The target was a glucuronosyltransferase from Pleocyemata.

Target sequence: MIQCVSLTHRYRTILVQVFASLKQRVLWKWDKDTMDDLPPNVRLGKWLPQQDILGDPRLRLFITHGGLLSTLESMYHGVSVLGIPVFADQQSNMIKVQRDGWGKVLFWDQLTFDNLKNTIDIVMNDKHES

Starting minibinder sequence: SEFMRLQRRFFRLRRRIRRGGPTPELMRELHEVEQQIMDIIAEATGGPPPPNFFILDPDPDLSEEEFWASILN

Predicted structure:
Amino acid sequence: MIQCVSLTHRYRTILVQVFASLKQRVLWKWDKDTMDDLPPNVRLGKWLPQQDILGDPRLRLFITHGGLLSTLESMYHGVSVLGIPVFADQQSNMIKVQRDGWGKVLFWDQLTFDNLKNTIDIVMNDKHES
Amino acid sequence: SEFMRLQRRFFRLRRRIRRGGPTPELMRELHEVEQQIMDIIAEATGGPPPPNFFILDPDPDLSEEEFWASILN
């Protein structure tokens, strides 16, 4: 088996570097192993009240896999979405969200610091589409 | 296999929601099965964990600990 740790490390590095560059706060839903070396603006949470967070007026962007529940809840609360699909209907959900102007989609195998950072900036700053 | 059983349950739940509409119970079950499938995929491929991040503006009237408490409790 190819070394799986290196792929997870690469994506984690990209995410952490992009998040560290934001002036916003990032709440990361995480219920696995602990994570060291997080930037000061990033907090892990195991038990998150997702609907309450989606209704919070300080929320600028929800980054999700694009599942049906997450997509419907985001639309209900008028929250902009960045989807990074994993399987099943997630890609088609996010393509519809992007076409309708509620968000953007990125794909894991194409993810870079630049495209993630630029897409986050676009979606956060396009308030009339949320 | 566990993966195949979870996938069948996922699509069965999707069909029930499509035909009869969402309910809180069906959506919660769908979300849970979806999470389990994504965890299996990540473990098997060595890929990234499922994305789930909220990006929030800071509140200038609150300390950092007050801010996080206002979100998490």

Every structure and binding outcome here was predicted by computation, and none was measured.

The first design changed L to F at position 56, in the binder's strand, and predicted binding was essentially unchanged. The leucine had made a backbone hydrogen bond to target R25 and rested against target R58 and L59. The phenylalanine kept all of this and also reached target L27 and I53. A few neighboring contacts were lost, perhaps offsetting the gain, and the starting binder remained the parent.

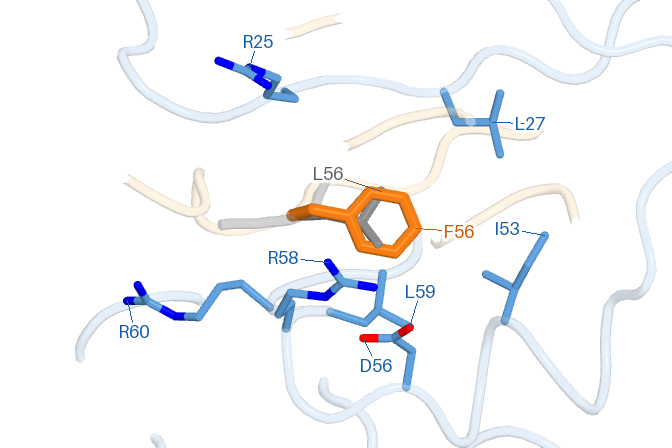
L to F at position 56 near target L27, I53, R58 and L59, with the old side chain gray, the new one orange and target residues blue. Here and below, any dashes link polar atoms that lie close in one sampled model; the text goes by what most predictions agree on, which may be fewer bonds.

The next design changed F to Y at position 10, L to T at 30 and I to T at 55. It ranked lower than the parent. Y10 gained a hydrogen bond to target D89, but T30, in the second helix, no longer met target L68. In the strand, T55 kept its backbone bonds while losing target L22, I63 and I120. Small polar side chains probably covered these greasy surfaces poorly, though no single change could be blamed.

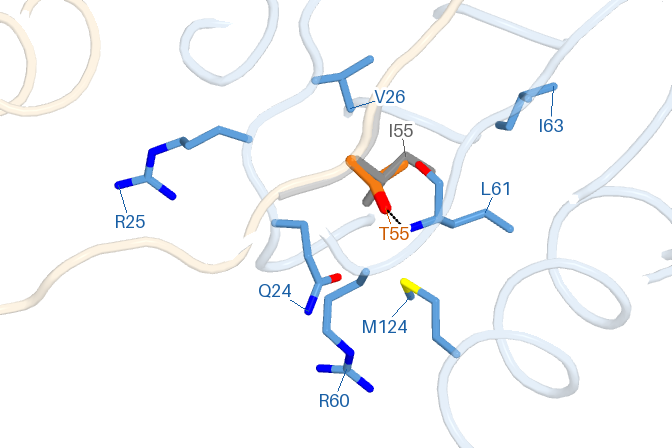
I to T at position 55, with target Q24, L61 and I63.

With M to L at position 27, in the second helix, predicted binding was improved. The methionine had lain against target L68 and L69. Leucine held both and added target L72, while binder I17 also came against target L68. A branched, less flexible hydrocarbon seemed to fit this leucine patch well. This design became the parent.

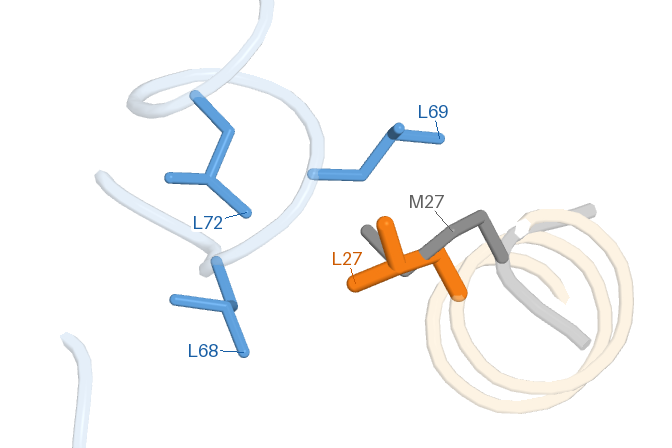
M to L at position 27, beside target L68, L69 and L72.

Changing L to I at position 27, N to Y at 52 and E to R at 64 gave a design that scored below the parent. Isoleucine, which branches closer to the backbone, kept only target L69 of the three leucines. Y52 added target F62 and a hydrogen bond to target Q50. R64 bonded to the backbone of target P40 but placed a positive charge beside target R25. Poorer packing or repulsion could have outweighed the gains.

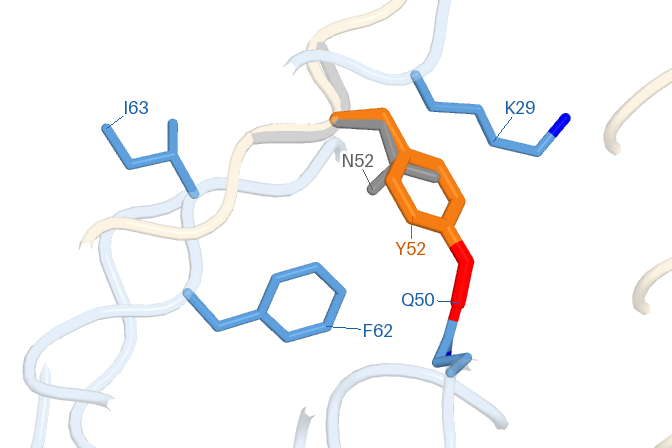
N to Y at position 52, with target K29, Q50 and F62.

Another design changed F to I at position 53, L to F at 56 and D to N at 57, and its predicted binding was stronger. Binder I53 gave up target L15 but kept target F19, W28 and I63. F56 again reached target L27 and I53. N57, just past the strand, traded a salt bridge with target R60 for a hydrogen bond. Nearby, binder N52 gained a backbone bond to target I63, and binder P50 met target W30.

The strand may have seated better. Since F56 alone had made no difference earlier, the gain probably involved the other changes or the combination. All three were carried forward in the new parent.

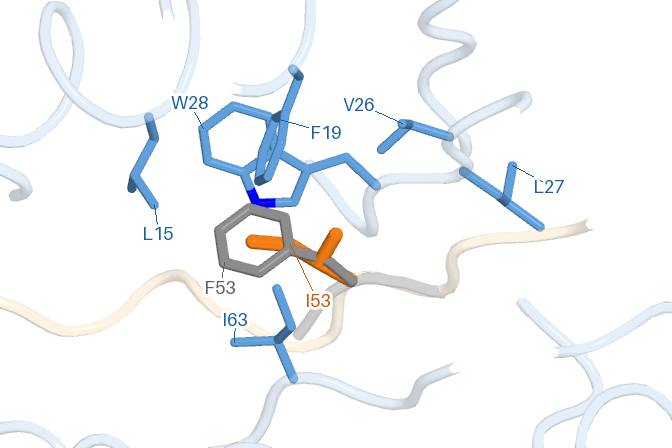
F to I at position 53, among target L15, F19, W28 and I63.

Predicted binding was reduced by T to N at position 45, N to T at 52 and W to F at 68. N45 only grazed the target's N-terminal stretch. T52 touched target F62 but lost the backbone bond to target I63. F68, in the third helix, kept the tryptophan's partners and added target N41. The binder's proline-rich loop also rearranged its contacts, leaving the cause uncertain.

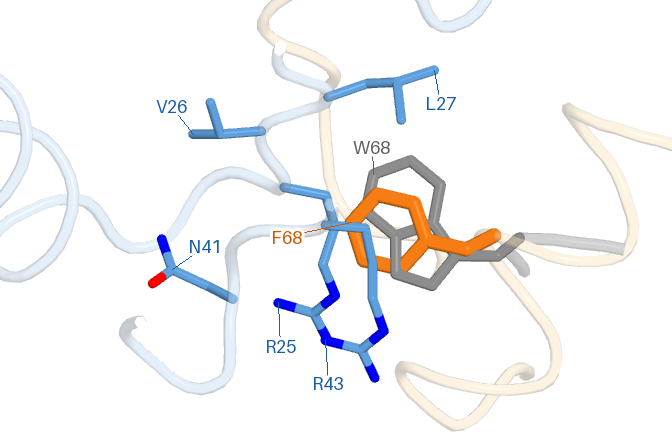
W to F at position 68, with target R25, L27, N41 and R43.

On its own, T to N at position 45 ranked lower than the parent. The threonine, at the end of the second helix, had no consistent target partner, and the asparagine merely brushed target C4 and V5. Binder P50 lost target W30, and binder N52 lost its bond to target I63, suggesting an indirect effect through the following loop.

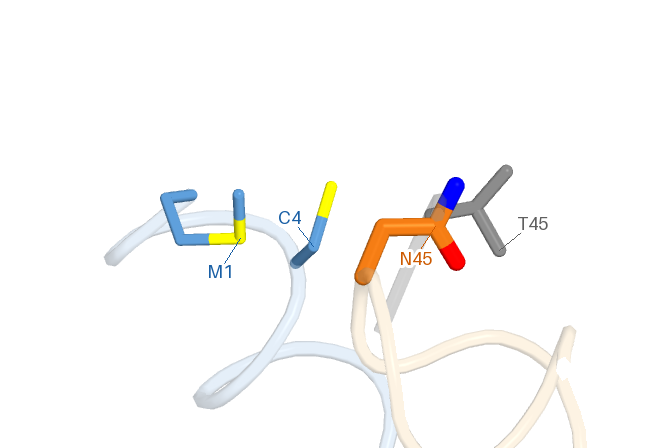
T to N at position 45, near target M1 and C4.

W to F at position 68, made alone, also scored below the parent. Both rings lay against target R25, V26, L27 and R43, and the phenylalanine additionally touched target N41, so the partners alone did not explain the drop. Tryptophan's broader face may have covered the leucine and the flanking arginines more fully.

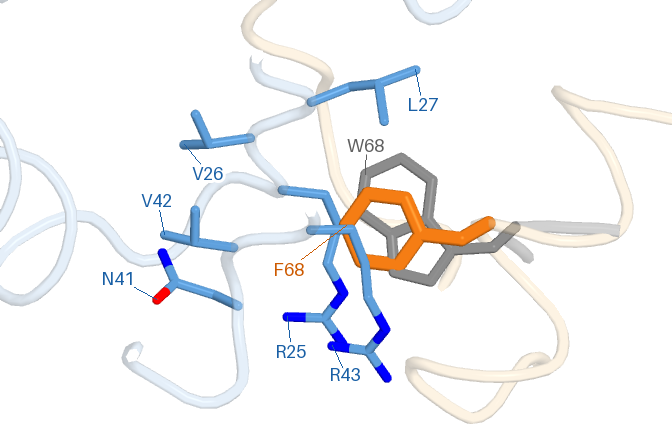
W to F at position 68, beside target R25, V26, L27 and R43.

With P to F at position 48, in the loop before the strand, predicted binding was weaker. The phenylalanine kept the proline's contacts with target Y11 and W108 and added target T8. However, binder N52 lost its bond to target I63, and binder F54 left target L27. Proline's rigidity may have helped align the strand.

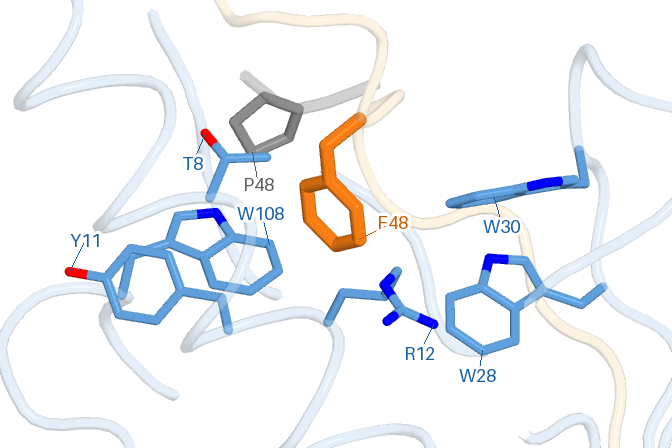
P to F at position 48, with the old binder laid onto the new pose, near target T8, Y11 and W108.

A design combining P to F at position 48, N to T at 52 and W to F at 68 ranked lower. F48 spread further, reaching target R12, L15 and W30, and F68 again added target N41. T52 lacked the bond to target I63, and binder F54 again lost target L27. Two of these changes had scored below the parent singly, and the wider contact did not rescue them.

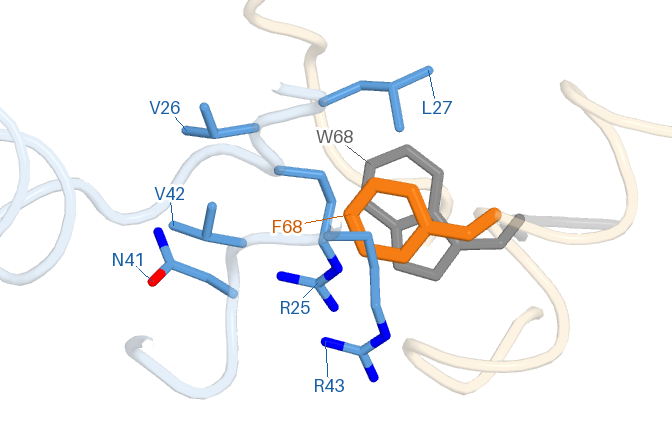
W to F at position 68, with target R25, L27, N41 and R43.

E to S at position 64, in the third helix, left predicted binding about the same. The parent's glutamate had leaned on target R25 without a steady salt bridge, and the serine hydrogen-bonded to that arginine. A negative charge seemed dispensable here, but the parent was kept.

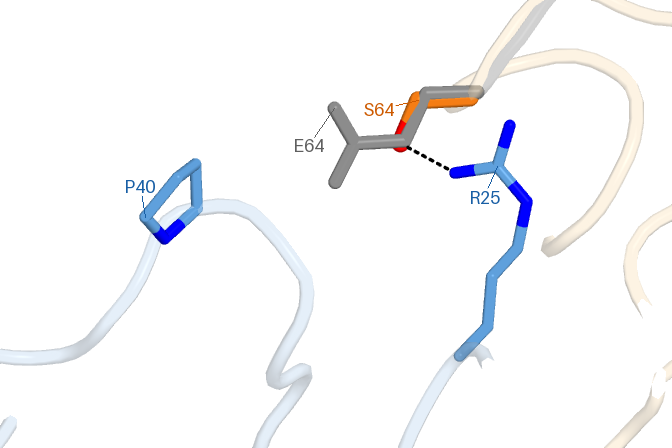
E to S at position 64, near target R25 and P40.

Changing L to V at position 62, in the loop before the third helix, reduced predicted binding. The leucine had lightly touched target R25 and R58. Valine brushed only R25, and binder E64 lost its contact with that arginine. These small differences explained little, though valine might have altered the loop's shape.

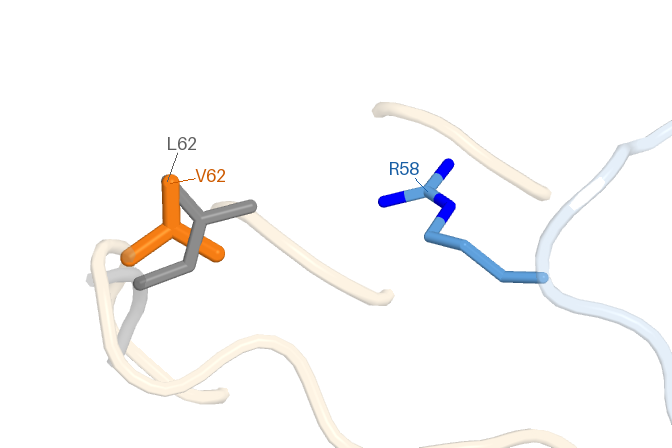
L to V at position 62, near target R58.

The design with T to N at position 45, F to M at 67 and W to F at 68 scored far below the parent. N45 skimmed target V5, while M67 kept the phenylalanine's partners, target R25 and R58. Together with F68, it left much less aromatic surface against those arginines. The changes at 45 and 68 had each ranked lower alone, so the methionine's share was unknown.

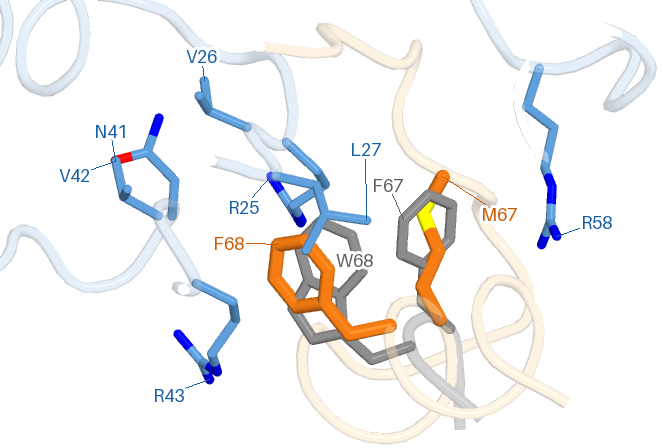
F to M at position 67 and W to F at 68, with target R25, L27, R43 and R58.

Predicted binding was much weaker with N to A at position 52, D to N at 59 and I to T at 71. A52 kept its backbone bond to target K29 but lost the one to target I63. Loop residue 59 lost its negative charge and grazed target R25 instead of R58. T71 exchanged packing against target D56 for a hydrogen bond to target R58. Looser strand pairing and less attraction to the arginines were both plausible causes.

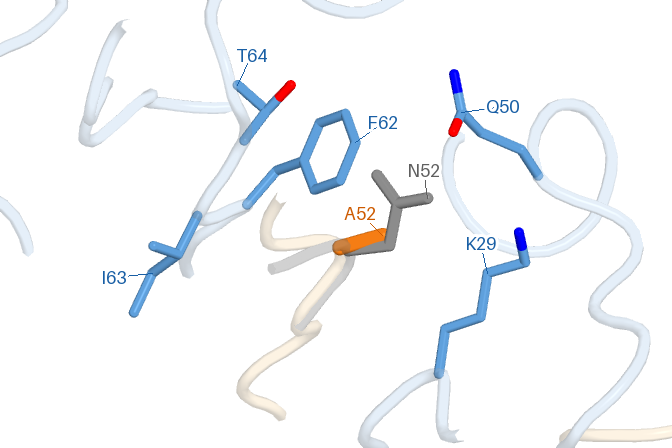
N to A at position 52, with target K29, F62 and I63.

P to I at position 48, F to L at 56 and N to D at 57 together ranked far lower. I48 lost target W108 while picking up target R12 and W30. The other two changes restored starting residues: L56 withdrew from target L27 and I53, and D57 regained its salt bridge with target R60. Binder N52 again lost its bond to target I63, consistent with a role for P48, though the reversions may also have contributed.

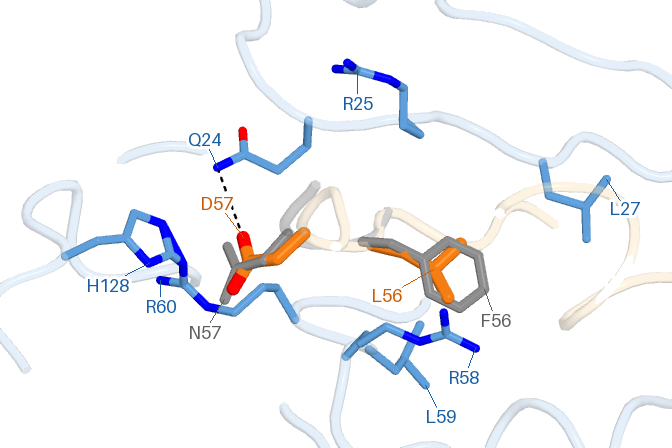
F to L at position 56 and N to D at 57, with target L27, R58, L59 and R60.

With P to E at position 50, the design scored below the parent. This loop proline had sat against target L7 and W30, whereas the glutamate met only target H65. Binder N52 also lost its bond to target I63. A flexible, charged residue probably suited this hydrophobic spot less well than a compact ring.

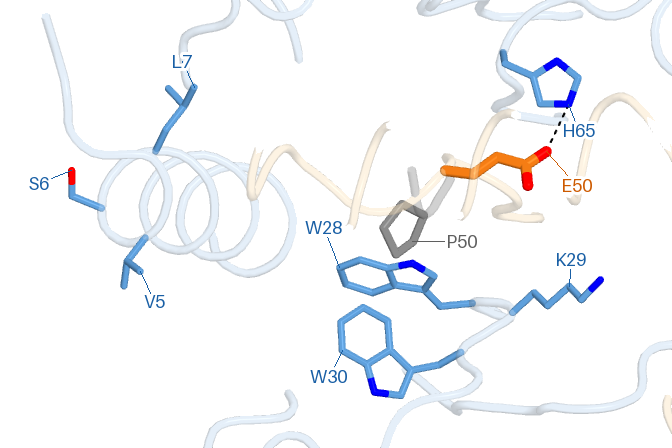
P to E at position 50, near target L7, W30 and H65.

Changing I to N at position 41, I to G at 55 and L to M at 72 weakened predicted binding. N41, in the second helix, lost target V86 and F87. G55 kept its backbone bonds but had no side chain to meet target L22, Q24, L61, I120 and M124. M72 retained target L27. The loss of two hydrophobic anchors was the likeliest explanation, although neither was tested alone.

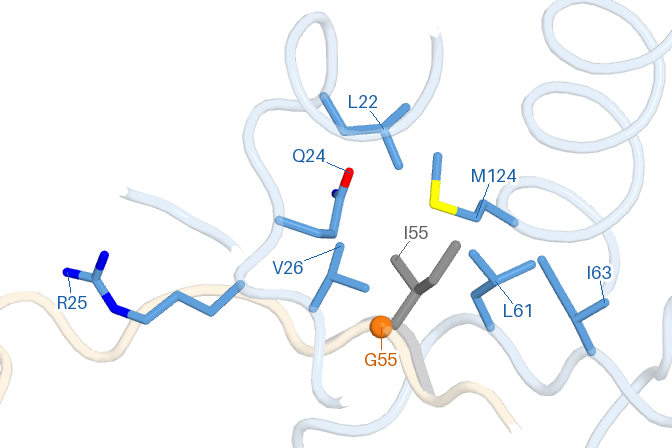
I to G at position 55, with target L22, Q24, L61 and M124.

The best design overall carried M to L at position 27, F to I at 53, L to F at 56 and D to N at 57. It ranked far higher than the starting binder, with a confidently predicted interface.

Final sequence: SEFMRLQRRFFRLRRRIRRGGPTPELLRELHEVEQQIMDIIAEATGGPPPPNIFIFNPDPDLSEEEFWASILN

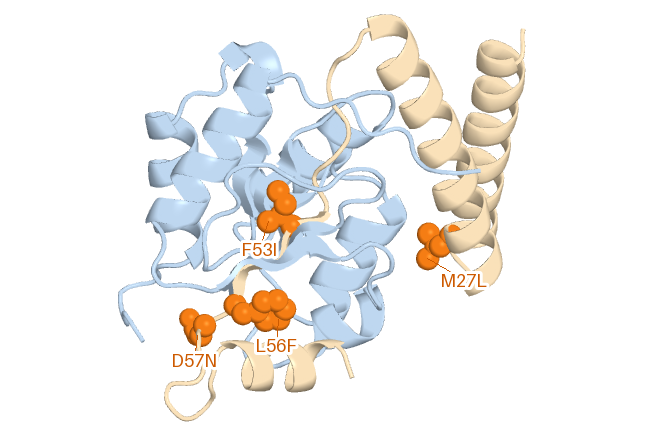
The final complex, with the target pale blue, the binder pale orange and the side chains that differ from the start as orange spheres.

For this target, the predictions favored a binder strand at positions 52 to 56, paired through its backbone with target R25 to K29 on one side and R60 to I63 on the other. Its hydrophobic side chains, I53, F54, I55 and F56, filled the surrounding surface, with N52 and N57 at its ends. Prolines at 48 and 50 were preferred in the preceding loop, against target Y11, W108, L7 and W30.

On the binder's helices, the predictions favored leucine at 27 against target L68, L69 and L72, and tryptophan at 68 against target L27 and its flanking arginines. The best design also kept L30 on target L68, I37, M38 and I41 around target F87, and aromatic F67 against target R25 and R58. Position 64 tolerated serine.

The predictions argued against replacing those prolines, shrinking W68 or altering the peripheral T45 and L62. Less directly, they disfavored small or polar residues at the hydrophobic anchors. Extra contacts were no guarantee of stronger predicted binding, especially when the strand lost part of its pairing.